The target is large ribosomal subunit protein uL13.

Target sequence: MRTYSPKPGDVTRQWHVIDAQDVVLGRLATTAASILRGKHKPIYAPHVDTGDFVIIINADKVHLSGNKRTQKMAYRHSGYPGGLRSVRYDELLDKNPEKAVEKAIKGMLPKNSLGRQMLSKLKVYKGDQHPHGAQQPQPFEITQVAQ

Starting binder sequence: DEEREKRIDDDLMDDLYDARDAYDEKVHNAYEDMIRNGGSERAFERQVERYEEQTDERITDIFIEYIRRLNQ

Backbone model:
Amino acid sequence: MRTYSPKPGDVTRQWHVIDAQDVVLGRLATTAASILRGKHKPIYAPHVDTGDFVIIINADKVHLSGNKRTQKMAYRHSGYPGGLRSVRYDELLDKNPEKAVEKAIKGMLPKNSLGRQMLSKLKVYKGDQHPHGAQQPQPFEITQVAQ
Amino acid sequence: DEEREKRIDDDLMDDLYDARDAYDEKVHNAYEDMIRNGGSERAFERQVERYEEQTDERITDIFIEYIRRLNQ
């Protein structure tokens, strides 16, 4: 039992790229947090961060879900222009999309030093470019996106 | 200005942590029910998907309020 226990430096981490364009913010946040926490791996050690690095691109193009409530309002107000199923972040606020996405993901992580370590593996970018090519990040596809 | 923005950010984070806790508790309870009652993984996954949709809506409301406060 105490012969070997994973140490922080013994964990091999992968890099993932998630394109936030057309993705609902809540789904993006829970998916990214799951990867950062290592939930997608078999057995993790609860005292060790076993998660991976996550790169988010197109953070300003992420969608906020309003489908259920917006549809009801459009239904009641005939002639209302646009029963919006979702709205992009950049249509609501023209600044700080990287911080907004980061905050949404941070909210899904533990509120302790391990969670801060997990958050340090998150890299969020406005636009479609990032500087981490040397890490050979692999695309991660979120299977349900806003349409 | 900076002090007001910090309070708005702190309120956002409090609300997000509450949403996380509610989601995690629901998923945990659903998982335990599956194990104890011999439920199917498919039924569990559908239930988790419902909780994710609820959490997406809750996050949307939280961020709409956050954006509204930033624009005031």

All structures and binding changes described here are computational predictions, not experimental observations.

## Design 1: L16→N

L16→N makes the binder far less likely to bind, by the model. On the binder's first helix, L16 only grazes target K103, A104, G107 and M108, yet the asparagine variant has no reliable pose. A polar amide may suit this sheltered spot poorly, or weaken the helix.

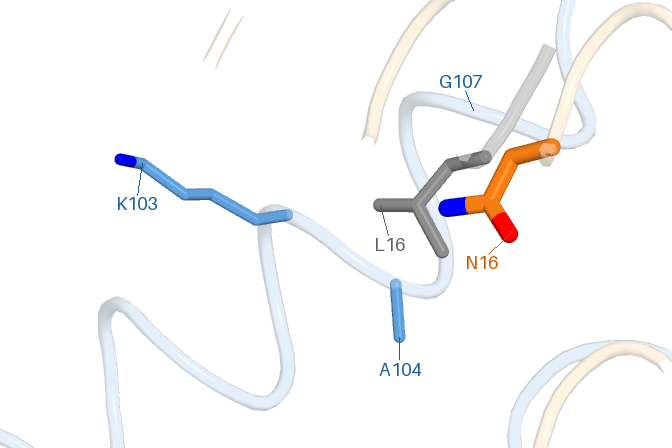
L16→N near target K103, A104 and G107, with the old side chain in gray, the new one in orange and target residues in blue. Each close-up shows one of several predicted models, with close polar atoms joined by dashes; the text goes by what most predictions agree on, which may be fewer bonds.

## Design 2: M13→Q

With M13→Q, predicted affinity decreases. Methionine rests against target K103 and K106, whereas glutamine merely brushes them and G107. The pose shifts, and binder E52 loses its salt bridge to target R27. The lysines' hydrocarbon stems probably prefer a nonpolar neighbor.

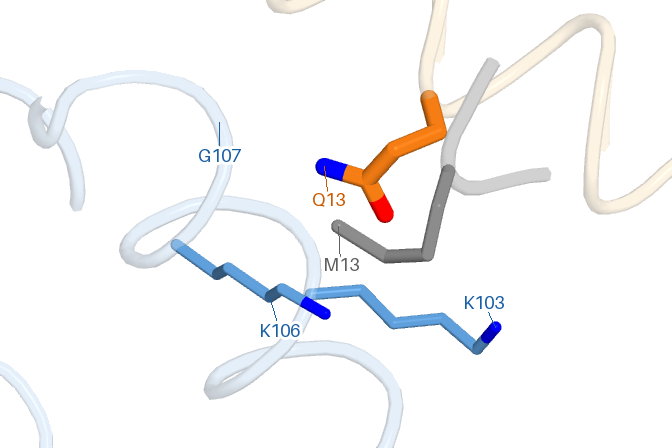
M13→Q beside target K103, K106 and G107.

## Design 3: E52→Y and T60→L

Together, E52→Y and T60→L give a much poorer predicted binder. On the second helix, E52 pairs with target R27, while T60 touches target L64 and hydrogen-bonds to the S65 backbone. Neither replacement can reproduce those polar interactions, but with no dependable pose, the loss cannot be assigned to either.

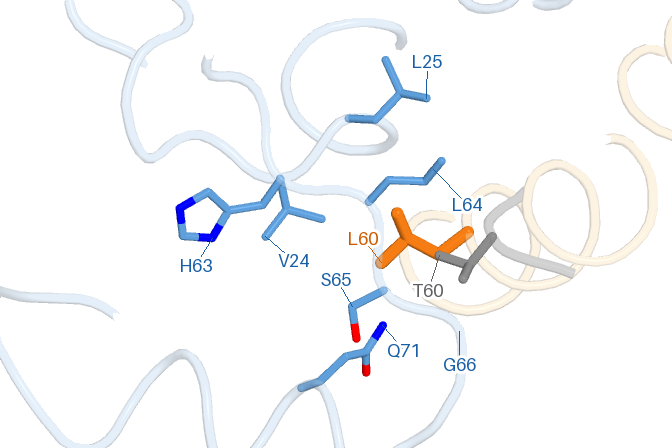
T60→L among target L25, L64, S65 and G66.

## Design 4: R20→Y

R20→Y is predicted to be very harmful. The first-helix arginine lies against target M108 and hydrogen-bonds to the L109 backbone. With tyrosine, the model finds no convincing complex, perhaps because a rigid ring cannot match arginine's flexible reach.

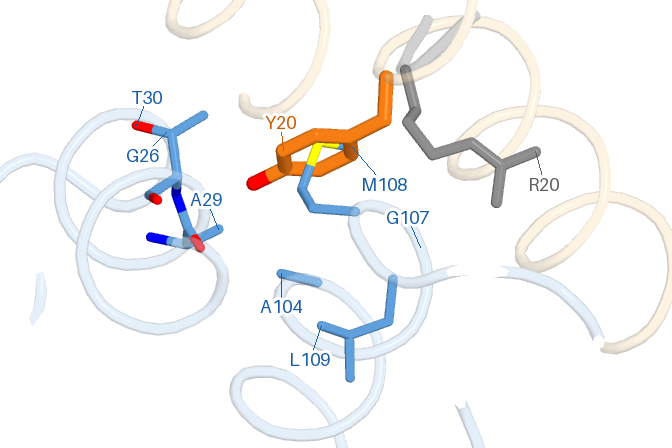
R20→Y laid onto the earlier pose, near target G107, M108 and L109.

## Design 5: E5→H and D56→E

Predicted affinity increases with E5→H and D56→E. Binder position 5 makes no lasting target contact either way. D56 touches target G26, but the longer E56 also reaches R27 and T30, forming a salt bridge and a hydrogen bond, respectively.

As the pose shifts, binder E52 releases target R27, binder L16 settles against target M108, and binder I64 meets target Y89. The contacts point toward E56, although neither change is tested alone. Both carry forward in the new running best.

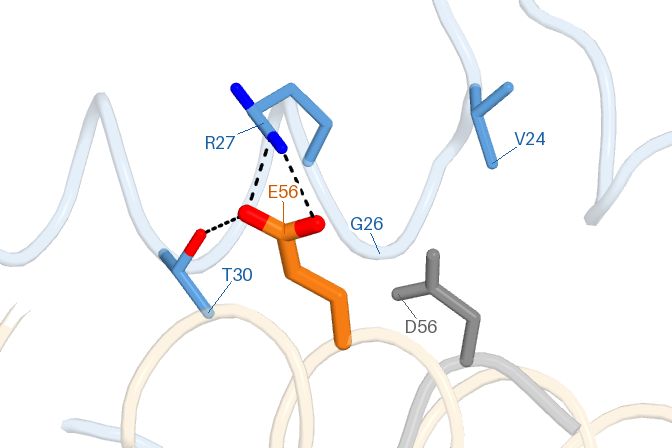
D56→E beside target G26, R27 and T30.

## Design 6: R20→L

The R20→L design is expected to be a far weaker binder than the running best. Arginine contacts target M108 and L109, but leucine yields no trustworthy pose. Leucine cannot hydrogen-bond to the L109 backbone through its side chain, which suggests that nonpolar bulk is not enough here.

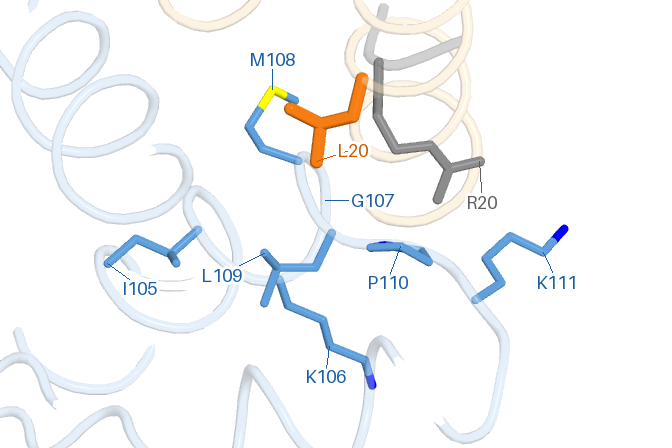
R20→L laid onto the earlier pose, near target M108, L109 and K111.

## Design 7: D61→A and I67→P

Combining D61→A and I67→P sharply decreases predicted affinity. Binder I67 sits against target Y89 and L92, while proline keeps no stable contact. In the shifted pose, A61 touches target M73 and A74, where D61 had no regular partner. Proline disrupting the second helix is a plausible cause, though the changes are not separated.

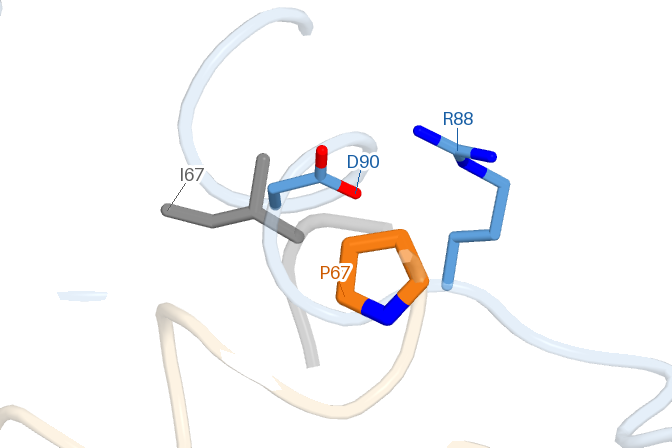
I67→P with the old binder laid onto the new pose, near target R88 and D90.

## Design 8: D9→E

D9→E is predicted to be harmless, with no clear gain. Either acid on the first helix forms a salt bridge with target K103, so charge seems to matter more than length. Binder I64 loses contact with target Y89 at no apparent cost. The running best keeps D9.

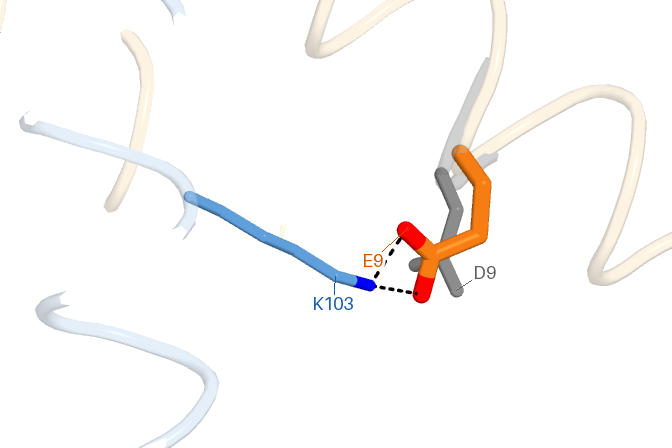
D9→E next to target K103.

## Design 9: R20→E

By the model, R20→E leaves the binder much less likely to bind, with no credible pose. Arginine donates a hydrogen bond to the target L109 backbone, presumably to its carbonyl oxygen. A negatively charged glutamate cannot fill that role.

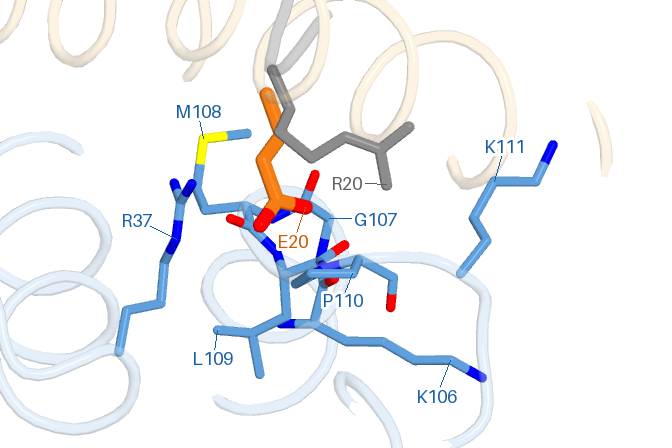
R20→E laid onto the earlier pose, near target R37, M108 and L109.

## Design 10: R20→E and S40→T

Pairing R20→E with S40→T produces a far poorer predicted binder than the running best. S40 sits in a binder loop without persistent target contacts. Again no reliable complex emerges, and giving up arginine's hold on target M108 and L109 could account for that, since R20→E does the same alone.

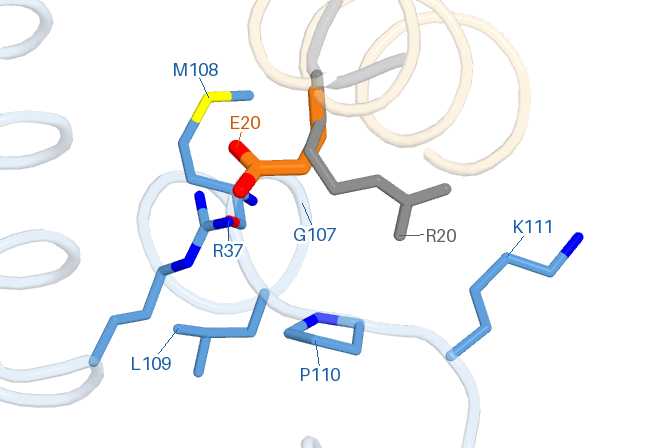
R20→E from the paired changes, laid onto the earlier pose near target M108 and L109.

## Design 11: D24→W

D24→W is expected to make a weaker binder. On the first helix, a salt bridge to target R37 gives way to tryptophan lying against R37 and P42. The pose moves, bringing binder V27 and F44 against target I43. The added nonpolar contact apparently fails to repay the lost charge pairing and the displacement.

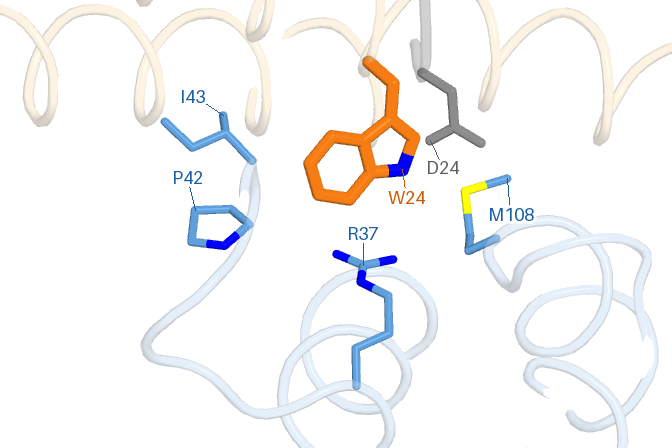
D24→W near target R37, P42 and I43.

## Design 12: R20→S and E57→D

Predicted affinity decreases steeply with R20→S and E57→D. Serine touches target M108 and hydrogen-bonds to its backbone, but no longer reaches L109. Binder D57 loses the salt bridge that E57 makes with target R69. A new bridge between binder D14 and target K111 does not compensate. Both side chains are shorter, and either could contribute to the loss.

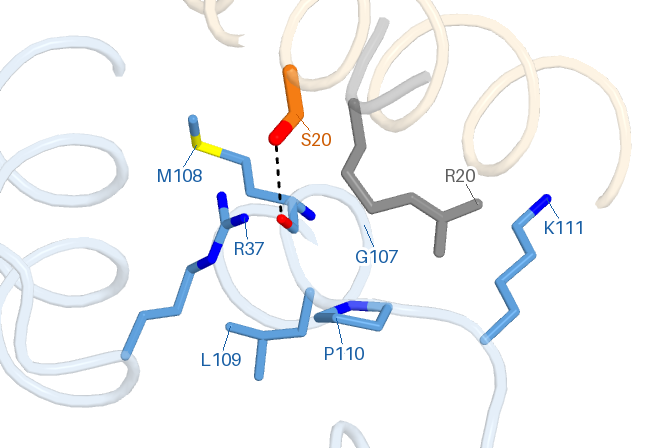
R20→S beside target M108, L109 and K111.

## Design 13: E41→D

E41→D leaves predicted affinity essentially unchanged. Neither acid at this second-helix position engages the target consistently, so shortening it probably matters little to the interface. The change is not kept.

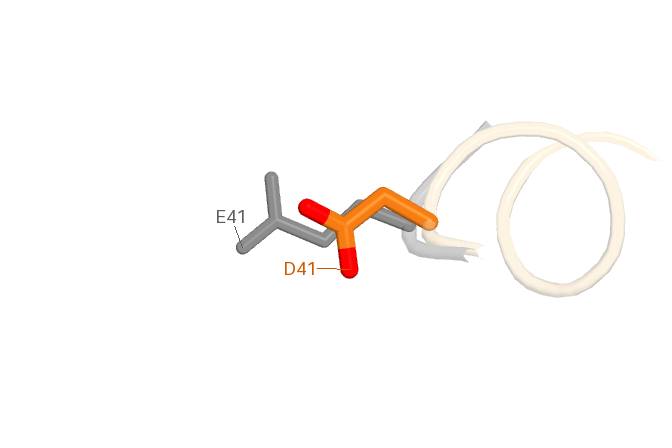
E41→D with the old binder laid onto the new pose and no target residue close enough to draw.

## Design 14: E52→R

E52→R gives a better predicted binder. E52 has no steady partner in the running best, whereas arginine lies along target R27 and hydrogen-bonds to T30 and T31. The pose shifts, and binder E49 forms a salt bridge with target R27. These gains seem to outweigh placing two positive charges close together. R52 joins the running best.

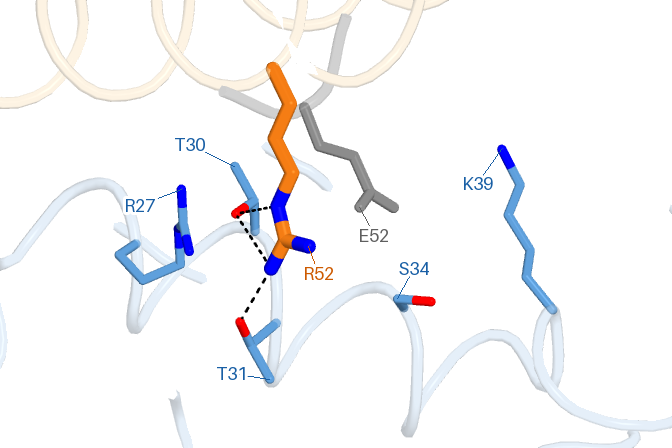
E52→R beside target R27, T30 and T31.

## Design 15: T60→D

With T60→D, the design is more likely to bind, by the model. Threonine's contact with target L64 is replaced by a hydrogen bond to the G26 backbone, plausibly because the carboxylate suits an exposed backbone NH. Binder I67 gains contact with target L93, while binder Y66 loses its hydrogen bond to target K103. D60 is carried forward.

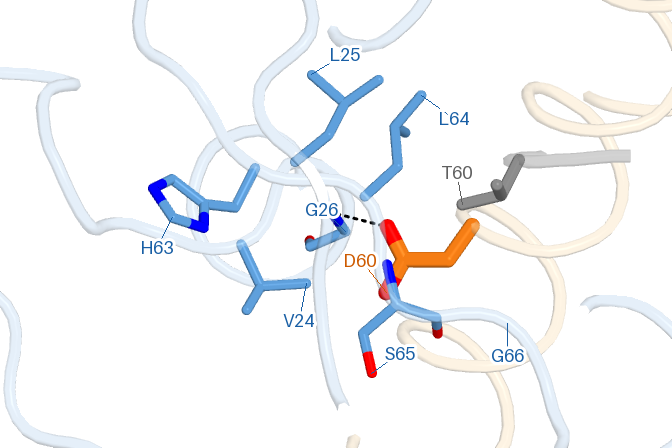
T60→D near target L25, G26 and L64.

## Design 16: E56→A

E56→A makes little difference to predicted affinity. Alanine still touches target G26 and R27 but gives up the R27 salt bridge and the T30 hydrogen bond. Binder E53 now pairs with target R27, and binder T55 touches target T30, so neighbors may be covering the loss. The running best retains E56.

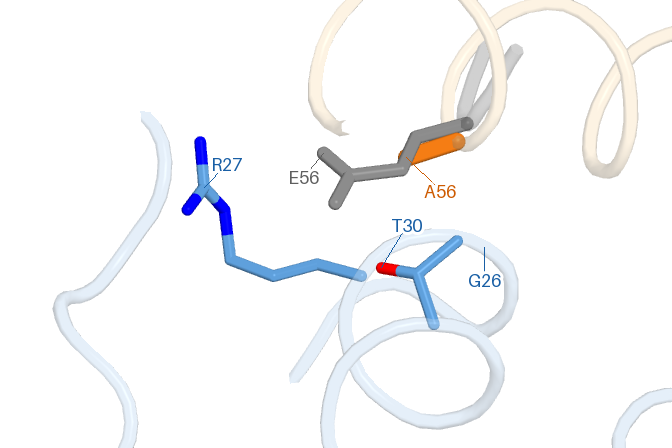
E56→A beside target G26, R27 and T30.

## Design 17: L16→K and I67→V

L16→K with I67→V is predicted to be highly harmful, leaving no dependable pose. Binder L16 rests on target G107 and M108, and binder I67 on target Y89, L92 and L93. Lysine brings charge to one nonpolar patch, and valine trims the side chain at the other. The asparagine result makes position 16 a suspect, but neither change is isolated.

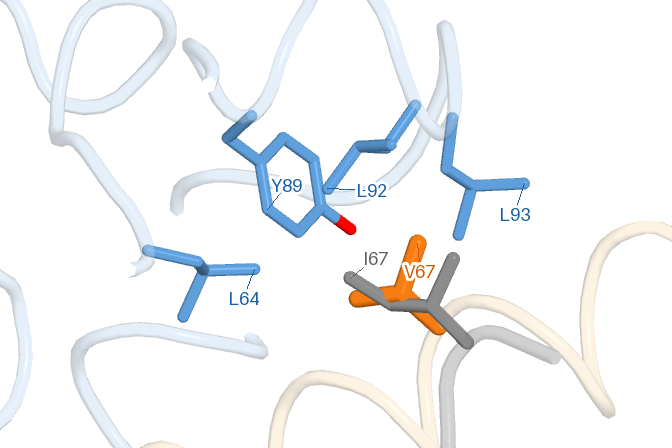
I67→V laid onto the earlier pose, near target Y89, L92 and L93.

## The overall best

Design 15 carries E5→H, E52→R, D56→E and T60→D. It is expected to be a much stronger binder than the starting design, and its interface is modelled with confidence.

Final binder sequence: DEERHKRIDDDLMDDLYDARDAYDEKVHNAYEDMIRNGGSERAFERQVERYREQTEERIDDIFIEYIRRLNQ

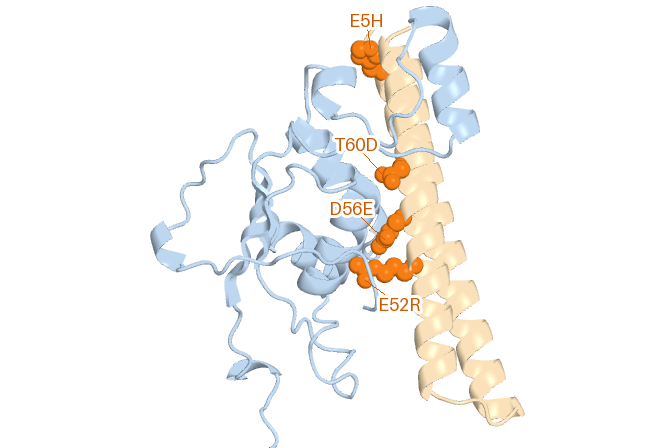
The final complex, with the target in pale blue, the binder in pale orange and the changed side chains as orange spheres.

## What the predictions favor

On the binder's first helix, the predictions favor arginine at 20, reaching the target L109 backbone, and nonpolar side chains at 13 and 16, against target K103, K106, G107 and M108. Either acid works at 9, opposite target K103, and aspartate fares better than tryptophan at 24.

On the second helix, they favor arginine at 52 for target T30 and T31, aspartate at 60 for the target G26 backbone, and an acid within reach of target R27. Position 56 need not supply that acid, as it tolerates alanine. Binder I59, F63 and I67 cover a nonpolar surface that includes target L25, Y89, L92, L93 and M108, although 59 and 63 are untested and 67 is changed only in pairs.

The predictions argue against replacing binder R20, putting polar side chains at 13 or 16, or adding bulk at the expense of a salt bridge. Proline within the second helix is also best avoided, on less direct evidence.